The target is bacterial peptide deformylase: MPKKKIVIYPDPPLRETASPVEEIDGQLQKLIDDMIETMYAAKGVGLAANQVGELKRLVVMDVSQKDGHPGEILVLINPEIIEAEGELYEEEGCLSLPGYAAKVKRHARVLARAYDRQGREFELEGEGLLARAIQHELDHLNGILFIDHLSPLKRALFRKKWKKIRPQND

The starting antibody Fv, with VH and VL each numbered sequentially: VH: EVQLLESGGGLVQPGGSLRLSCAASGFTFSLYVMNWVRQAPGKGLEWVSSISTSGGSTYYADSVKGRFTISRDNSKNTLYLQMNSLRAEDTAVYYCAGNDFSGIMDVWGQGTTVTVSS VL: DIQMTQSPSSLSASVGDRVTITCRSSQRIKYNLNWYQQKPGKAPKLLIFVASFLESGVPSRFRGSGSETDFTLTISGLQPEDSATYYCQQTYSVLLTFGGGTKVEIK

Predicted complex (target, then binder):
């Protein structure tokens, strides 16, 4: 099946707020499958629907994948963070900002609530990389990129570097 | 040298149509989000419309929604604005502008004048 | 829509003066603010991005400051070529908006 094209900074879908999923139908199931395939093909640990130009509150994650080989896939529909604590300061990258990484401050532990692809509500406790992935992907649903957490100076430096490293493909 | 050149402006009666073009050179057009910004005589800048790098997403100010259509042809390095059902308040200089970093318009054309009058 | 309010709408000052232009946002926008200069009959030109950083080629007498809702453009040592209209612009939303402009004239 064709995978989705990943939206690259500064394209506007990355800055829009995704709408709640109201119905889990066959079209949504196909989108979920396409996003999973796209995430693994890009060797990512997470992908939000905004990053494929679909403005739905949908995230896929697999923090245990290795070199594109599947680990444990997580599908979060209409996710929200209901608890957050602690602090981490670790390097993050993003499939929509290929070649750029920077240290970002995040909560060390989060509790998220979401629906799975069968429409069942569940809670997910994340620590470490999983906590960071949850926060990173939920930010995408609100039009927030990891570079938005950088100091103004680092954001200015990002602009200069991005002009040189951004992909030329379309 | 980075350049944007607008064309297609002119005098038109209310209810009429015009198509504006903006030719780009000296930079990689397909990497830029493109915008139309207008300025009525003696007035400030007003954002009109934006289009994503691929053309897949378009955005409009409420004042023009449903009447104006932004488009681009990356193979020709050209941005377009189709303006229909023109009104007197659409009278302005229309600039094309590009950004390669969320909303920072670092490339501007010199503008083309649209006058809507009986 | 995020409204951007500039003041003053115009000012007149002498060469060498320090002038200050303010821009207020109707909501918090972090540092997502740019400043543009427009001379009569010309297209706007980017001066400052991310509230406080000068675009390449912009003289150091221009300074931007502020965050969230209150932003300031300062010109220290006003020069004749600074006679122009200045606009702030927010980039927090995909629906971009400009301030109403501030016309700076030399006495």
């Amino acid at each position: 099946m064709p995978k989705k094209k990943i939206v690259i900074y500064p394209d506007p879908p990355l800055r829009e707020t995704a709408s709640p999923v109201e119905e889990i139908d066959g079209q949504l199931q196909k989108l979920i499958d396409d996003m999973i395939e796209t995430m693994y093909a890009a060797k990512g640990v997470g992908l939000a629907a905004n990053q494929v130009g679909e403005l739905k509150r949908l995230v896929v994650m697999d923090v245990s994948q290795k070199d594109g080989h599947p680990g444990e896939i997580l599908v979060l529909i209409n996710p929200e963070i209901i608890e957050a604590e602690g602090e981490l300061y670790e390097e993050e990258g993003c499939l929509s900002l290929p070649g750029y990484a920077a240290k970002v401050k995040r909560h060390a532990r989060v509790l998220a609530r979401a629906y799975d692809r069968q429409g069942r509500e569940f809670e997910l406790e994340g620590e470490g990389l999983l906590a960071r992935a949850i926060q990173h992907e939920l930010d995408h649903l609100n039009g927030i990129l990891f570079i938005d957490h950088l100091s103004p100076l680092k954001r200015a430096l990002f602009r200069k570097k991005w002009k040189k490293i951004r992909p030329q493909n379309d | 040298e980075v350049q944007l050149l607008e064309s297609g402006g002119g005098l038109v009666q209310p209810g009429g149509s015009l198509r504006l073009s903006c030719a780009a050179s000296g930079f990689t057009f397909s990497l830029y989000v493109m915008n139309w910004v207008r300025q009525a005589p003696g007035k400030g800048l007003e954002w009109v419309s934006s289009i994503s790098t691929s053309g897949g997403s378009t955005y409009y100010a409420d004042s023009v929604k449903g009447r104006f259509t932004i488009s681009r042809d990356n193979s020709k390095n050209t941005l377009y604005l189709q303006m229909n059902s023109l009104r007197a308040e659409d009278t302005a200089v229309y600039y094309c502008a590009g950004n390669d970093f969320s909303g920072i318009m670092d490339v501007w054309g010199q503008g083309t004048t649209v006058t809507v009058s009986s | 829509d995020i409204q951007m309010t500039q003041s003053p709408s115009s000012l007149s000052a002498s060469v060498g003066d320090r002038v200050t232009i303010t821009c207020r946002s109707s909501q918090r926008i972090k540092y997502n603010l740019n400043w543009y200069q427009q001379k009569p009959g010309k297209a706007p030109k980017l001066l400052i991005f991310v509230a406080s950083f000068l675009e390449s080629g912009v003289p150091s007498r221009f300074r931007g400051s502020g965050s969230e809702t209150d932003f300031t453009l300062t010109i220290s040592g006003l020069q004749p070529e600074d006679s122009a209209t200045y606009y702030c612009q927010q980039t927090y939303s995909v629906l971009l908006t400009f301030g109403g402009g501030t016309k700076v004239e030399i006495k």

All structures and outcomes here come from computational prediction and have not been tested by experiment.

## Design 1: VH positions 30 and 106

With glutamine in place of VH Ser30 and lysine in place of VH Asp106, the design greatly underperforms the starting Fv, our initial template, in silico. No reliable binding arrangement is predicted. In the template, Ser30 has no consistent partner, while Asp106 forms salt bridges with target Arg159 and Lys163. A lysine probably turns that attraction into repulsion, although the two edits cannot be judged separately. Neither is kept.

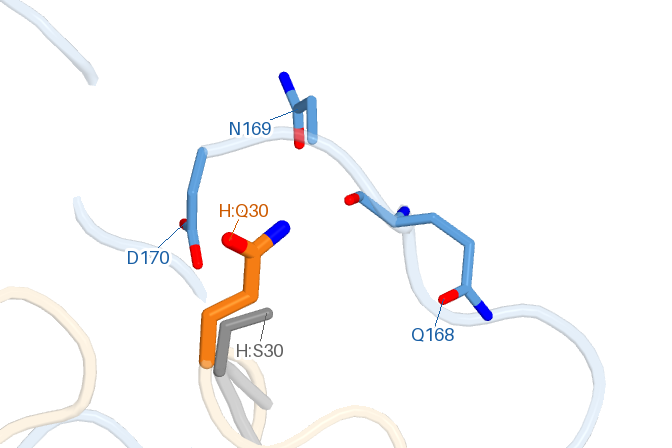
Glutamine in place of VH Ser30, overlaid on the template's pose near target Gln168, Asn169 and Asp170, with the old side chain gray, the new one orange and target residues blue. Throughout, dashed lines are the polar contacts of just the one model drawn; a bond that most other predictions lack is treated as absent in the text.

## Design 2: VH position 53

Valine in place of VH Thr53, in CDR-H2, underperforms the template in silico. Threonine rests against target Asp11 and hydrogen-bonds to it through both backbone and side chain. Valine, similar in shape but without a hydroxyl, preserves only the packing and the backbone bond. The hydroxyl therefore appears to matter beside this acidic residue, and threonine stays.

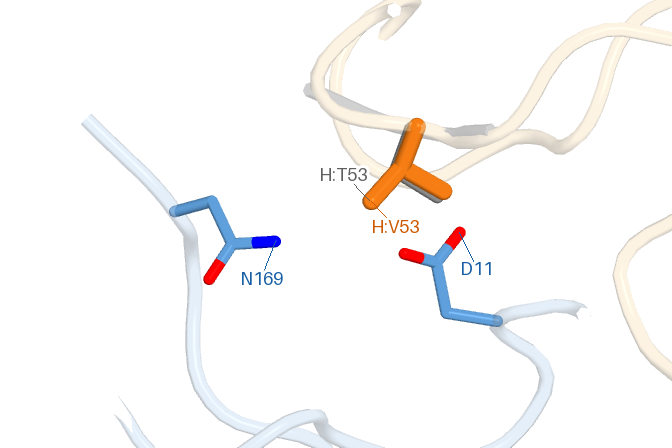
Valine in place of VH Thr53, with target Asp11 and Asn169.

## Design 3: VH positions 52 and 59

Combining lysine in place of VH Ser52 with aspartate in place of VH Tyr59 underperforms by a wide margin in silico. The complex can no longer be modelled with confidence. In the template, Ser52 only grazes target Asp11 and Pro12, whereas Tyr59 packs against target Pro12 and Glu16 and hydrogen-bonds to the glutamate. Aspartate would remove the ring and bring like charges together, and lysine may crowd the serine's site. Either could contribute, and both are discarded.

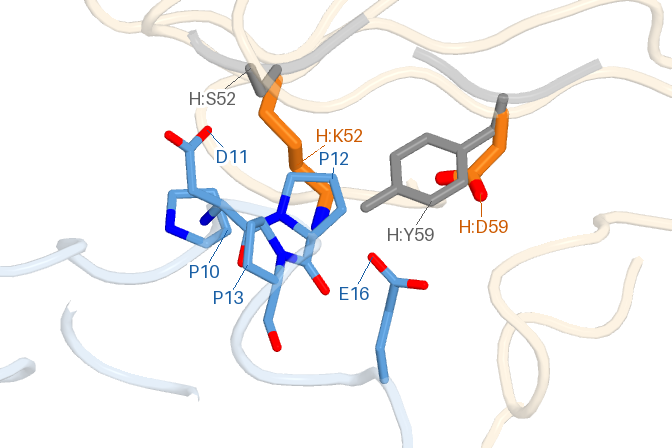
Lysine in place of VH Ser52 and aspartate in place of VH Tyr59, overlaid on the template's pose beside target Pro10 through Pro13 and Glu16.

## Design 4: VH position 59

Histidine in place of VH Tyr59 also greatly underperforms in silico, with no dependable placement on the target. Histidine is aromatic and can form hydrogen bonds, but it is shorter than tyrosine and probably cannot both cover target Pro12 and reach Glu16. This single edit shows how sensitive the prediction is to the tyrosine, which remains.

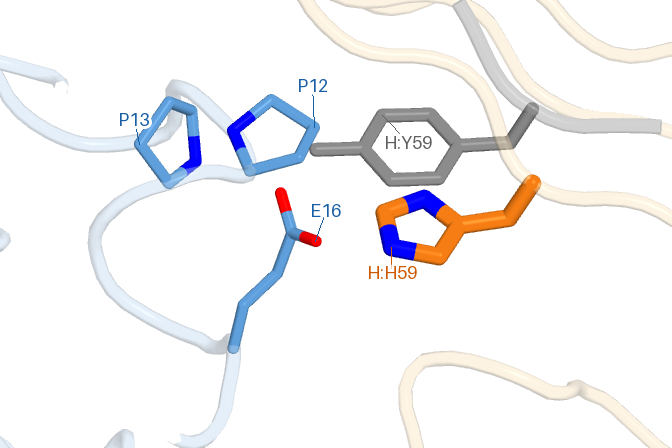
Histidine in place of VH Tyr59, with target Pro12, Pro13 and Glu16.

## Design 5: VL position 55

Given glutamine in place of VL Glu55, in CDR-L2, the Fv underperforms severely in silico. The glutamate's salt bridge with target Arg159 becomes a hydrogen bond. Since the two side chains are nearly the same size, the loss most likely reflects the missing negative charge. Glutamate is retained.

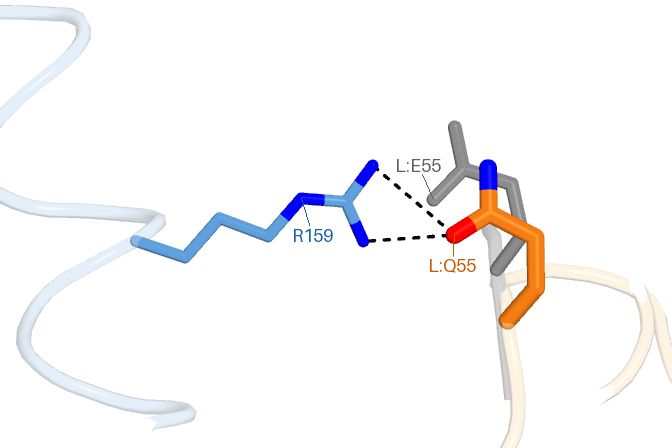
Glutamine in place of VL Glu55, with target Arg159.

## Design 6: VH position 101

In silico, glutamine in place of VH Phe101 underperforms the template. This CDR-H3 ring packs against target Tyr9, Phe158 and Arg159. Glutamine still lies against Arg159 and adds a hydrogen bond to its backbone, but loses both aromatic partners. The polar bond seems a poor exchange for that nonpolar packing, and the template is unchanged.

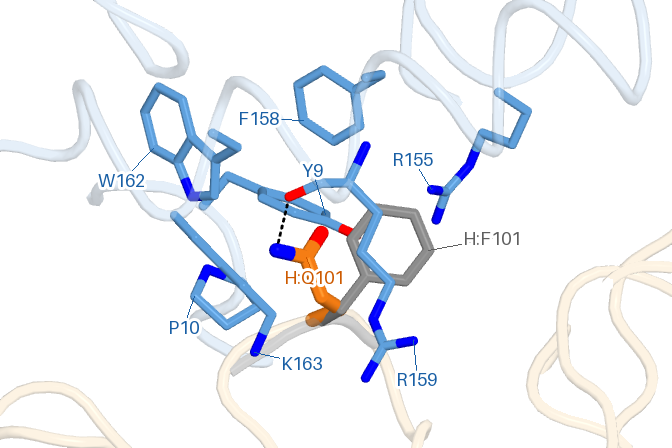
Glutamine in place of VH Phe101, among target residues including Tyr9, Phe158 and Arg159.

## Design 7: VL position 53

Isoleucine in place of VL Phe53 outperforms the template in silico. The CDR-L2 phenylalanine lies on a target helix, against Pro152, Leu153 and Ala156. Isoleucine keeps the proline and alanine contacts and gives up the leucine. A compact hydrophobic side chain may fit this surface more comfortably, though the contacts alone do not explain the gain. This design becomes the template.

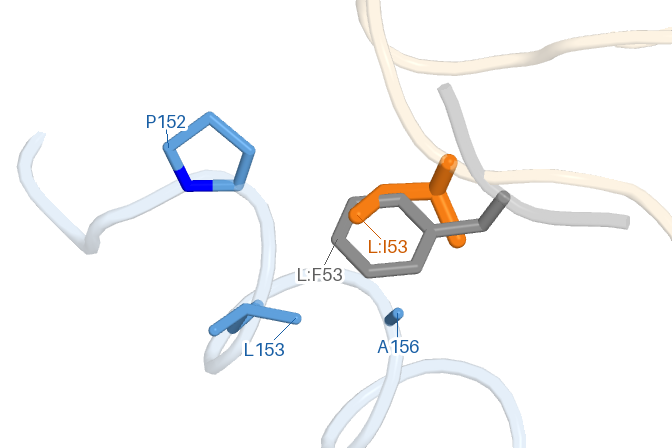
Isoleucine in place of VL Phe53, with target Pro152, Leu153 and Ala156.

## Design 8: VL position 31

With asparagine in place of VL Tyr31, in CDR-L1, the design is about level with the template in silico. Packing against target Pro152 gives way to a hydrogen bond with target Arg155, and the two interactions appear to be of similar value. The edit is not carried forward.

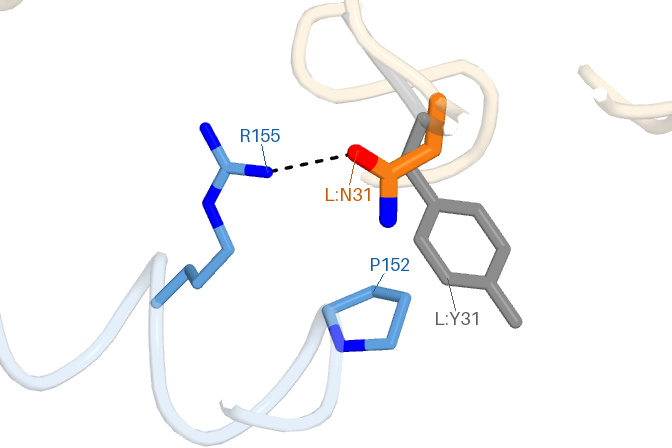
Asparagine in place of VL Tyr31, with target Pro152 and Arg155.

## Design 9: VL positions 92 and 95

Lysine in place of VL Tyr92, together with tyrosine in place of VL Leu95, outperforms the template in silico. Both sit in CDR-L3. Lysine only brushes target Arg15, as its predecessor did, and the new tyrosine makes marginal contact with target Glu16, where leucine had no consistent partner. Such light contacts leave the improvement unexplained, and neither edit can be credited alone. Both enter the template.

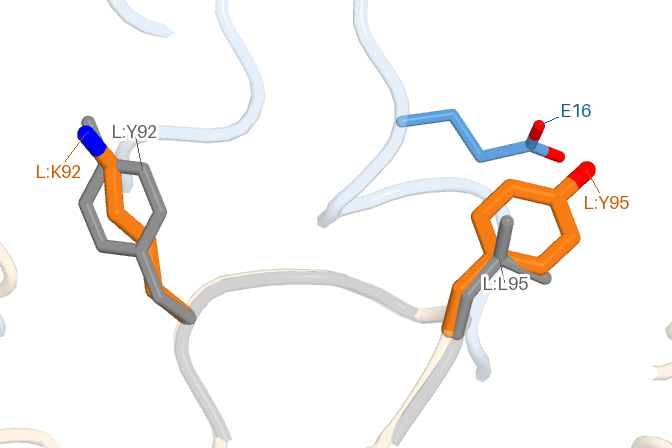
Lysine in place of VL Tyr92 and tyrosine in place of VL Leu95, with target Glu16.

## Design 10: VH position 101

When the edit is leucine in place of VH Phe101, the design underperforms in silico. Leucine maintains packing with target Tyr9 and Arg159 but loses Phe158, while VH Ser52 gains contact with target Pro12. Glutamine also lost Phe158, which suggests that the site needs the ring's size and shape as well as its hydrophobicity. Phenylalanine stays.

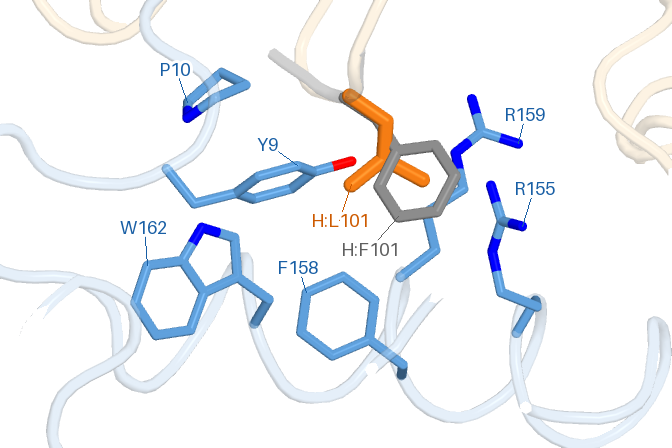
Leucine in place of VH Phe101, among target residues including Tyr9, Phe158 and Arg159.

## Design 11: VL position 30

An Fv carrying asparagine in place of VL Lys30 outperforms the template in silico. The lysine makes only glancing contact with target Asp148 and His149. Asparagine instead hydrogen-bonds to target Arg155, and the neighboring VL Tyr31 now packs against that arginine too. A neutral hydrogen-bond acceptor plausibly suits this positive site better than another positive charge. The template adopts the edit.

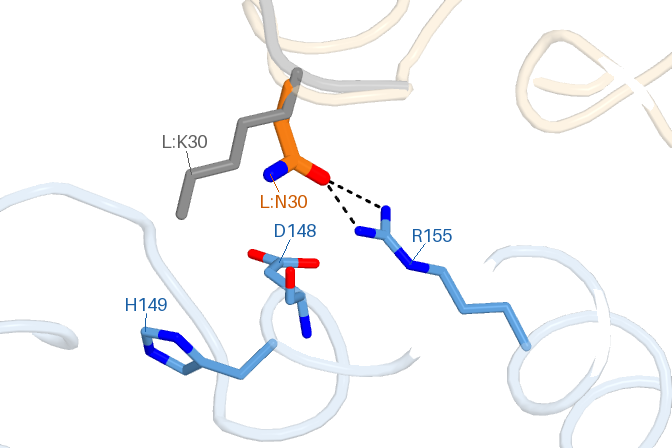
Asparagine in place of VL Lys30, with target Asp148, His149 and Arg155.

## Design 12: VH position 101 and VL position 49

The pairing of valine in place of VH Phe101 and glutamate in place of VL Phe49 underperforms in silico. Valine, like leucine, contacts target Tyr9 and Arg159 but misses Phe158. At framework position 49, glutamate preserves packing with target Arg159 and adds a salt bridge to it, but loses target Ala156. VH Asp100 also gains a salt bridge to Arg159 and a backbone hydrogen bond to target Arg166. These polar gains apparently fail to offset the lost packing, although the glutamate's own effect is unresolved. Both edits are dropped.

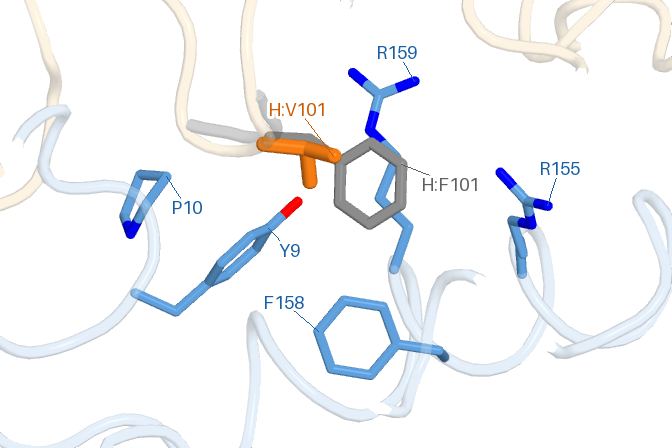
Valine in place of VH Phe101, among target residues including Tyr9, Phe158 and Arg159.

## Design 13: VH positions 52 and 101

Arginine in place of VH Ser52, combined with glutamine in place of VH Phe101, heavily underperforms in silico. No credible complex emerges. Glutamine alone cost aromatic packing in an earlier template yet still gave a defined interface, so the bulky arginine may add a clash near target Asp11 and Pro12. Position 52 is never edited alone, which leaves this tentative. The template stands.

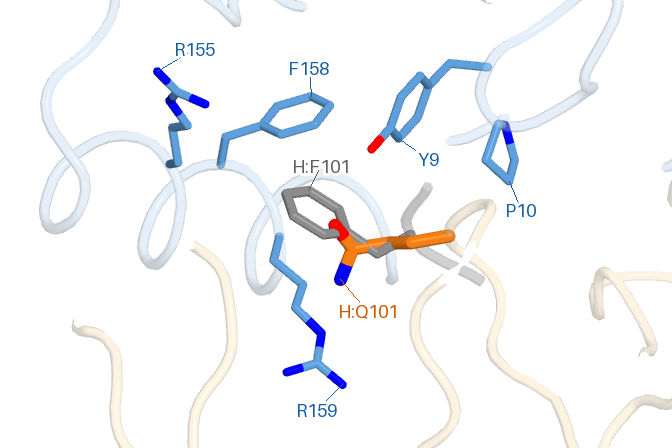
Glutamine in place of VH Phe101, overlaid on the template's pose among target residues including Tyr9, Phe158 and Arg159.

## Design 14: VL position 32

With isoleucine in place of VL Asn32, the Fv underperforms the template in silico. Asparagine hydrogen-bonds to target Arg155, whereas the nonpolar isoleucine scarcely meets it. The bond from VL Asn30 to Arg155 disappears as well, suggesting that Asn32 helps hold the arginine where both amides can reach it. Asparagine is kept.

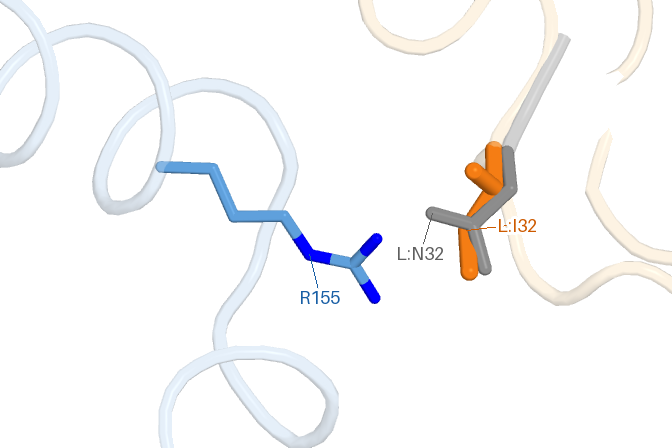
Isoleucine in place of VL Asn32, with target Arg155.

## The resulting Fv

The best overall is design 11, which carries VL Asn30, Ile53, Lys92 and Tyr95 with an unchanged VH. It greatly outperforms the starting Fv in silico, and its interface is predicted with confidence.

Its sequence is: VH: EVQLLESGGGLVQPGGSLRLSCAASGFTFSLYVMNWVRQAPGKGLEWVSSISTSGGSTYYADSVKGRFTISRDNSKNTLYLQMNSLRAEDTAVYYCAGNDFSGIMDVWGQGTTVTVSS VL: DIQMTQSPSSLSASVGDRVTITCRSSQRINYNLNWYQQKPGKAPKLLIFVASILESGVPSRFRGSGSETDFTLTISGLQPEDSATYYCQQTKSVYLTFGGGTKVEIK

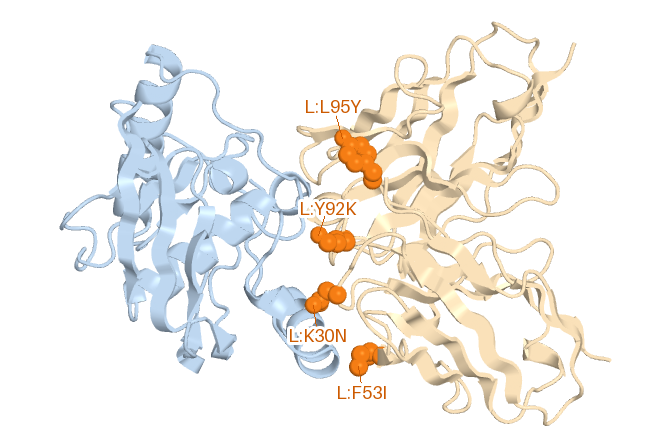
The final complex, with the target pale blue, the Fv pale orange and the side chains that differ from the start as orange spheres.

Against this target, the predictions favor acidic partners for Arg159, supplied by VL Glu55 and VH Asp106, and neutral amides for Arg155, supplied by VL Asn30 and Asn32. They favor an aromatic ring at VH 101 spanning target Tyr9, Phe158 and Arg159, and a compact hydrophobic residue at VL 53 against target Pro152 and Ala156. Across target Asp11, Pro12 and Glu16, they favor the hydroxyl of VH Thr53 and the full tyrosine side chain at VH 59. VL Lys92 and Tyr95 are favored as a pair, for reasons that remain unclear.

The predictions argue against removing negative charge near target Arg159, shrinking the rings at VH 59 and 101, and replacing VH Thr53 or VL Asn32 with nonpolar residues. Long, positively charged side chains at VH 52 and 106 also look unfavorable, though that evidence comes only from paired edits.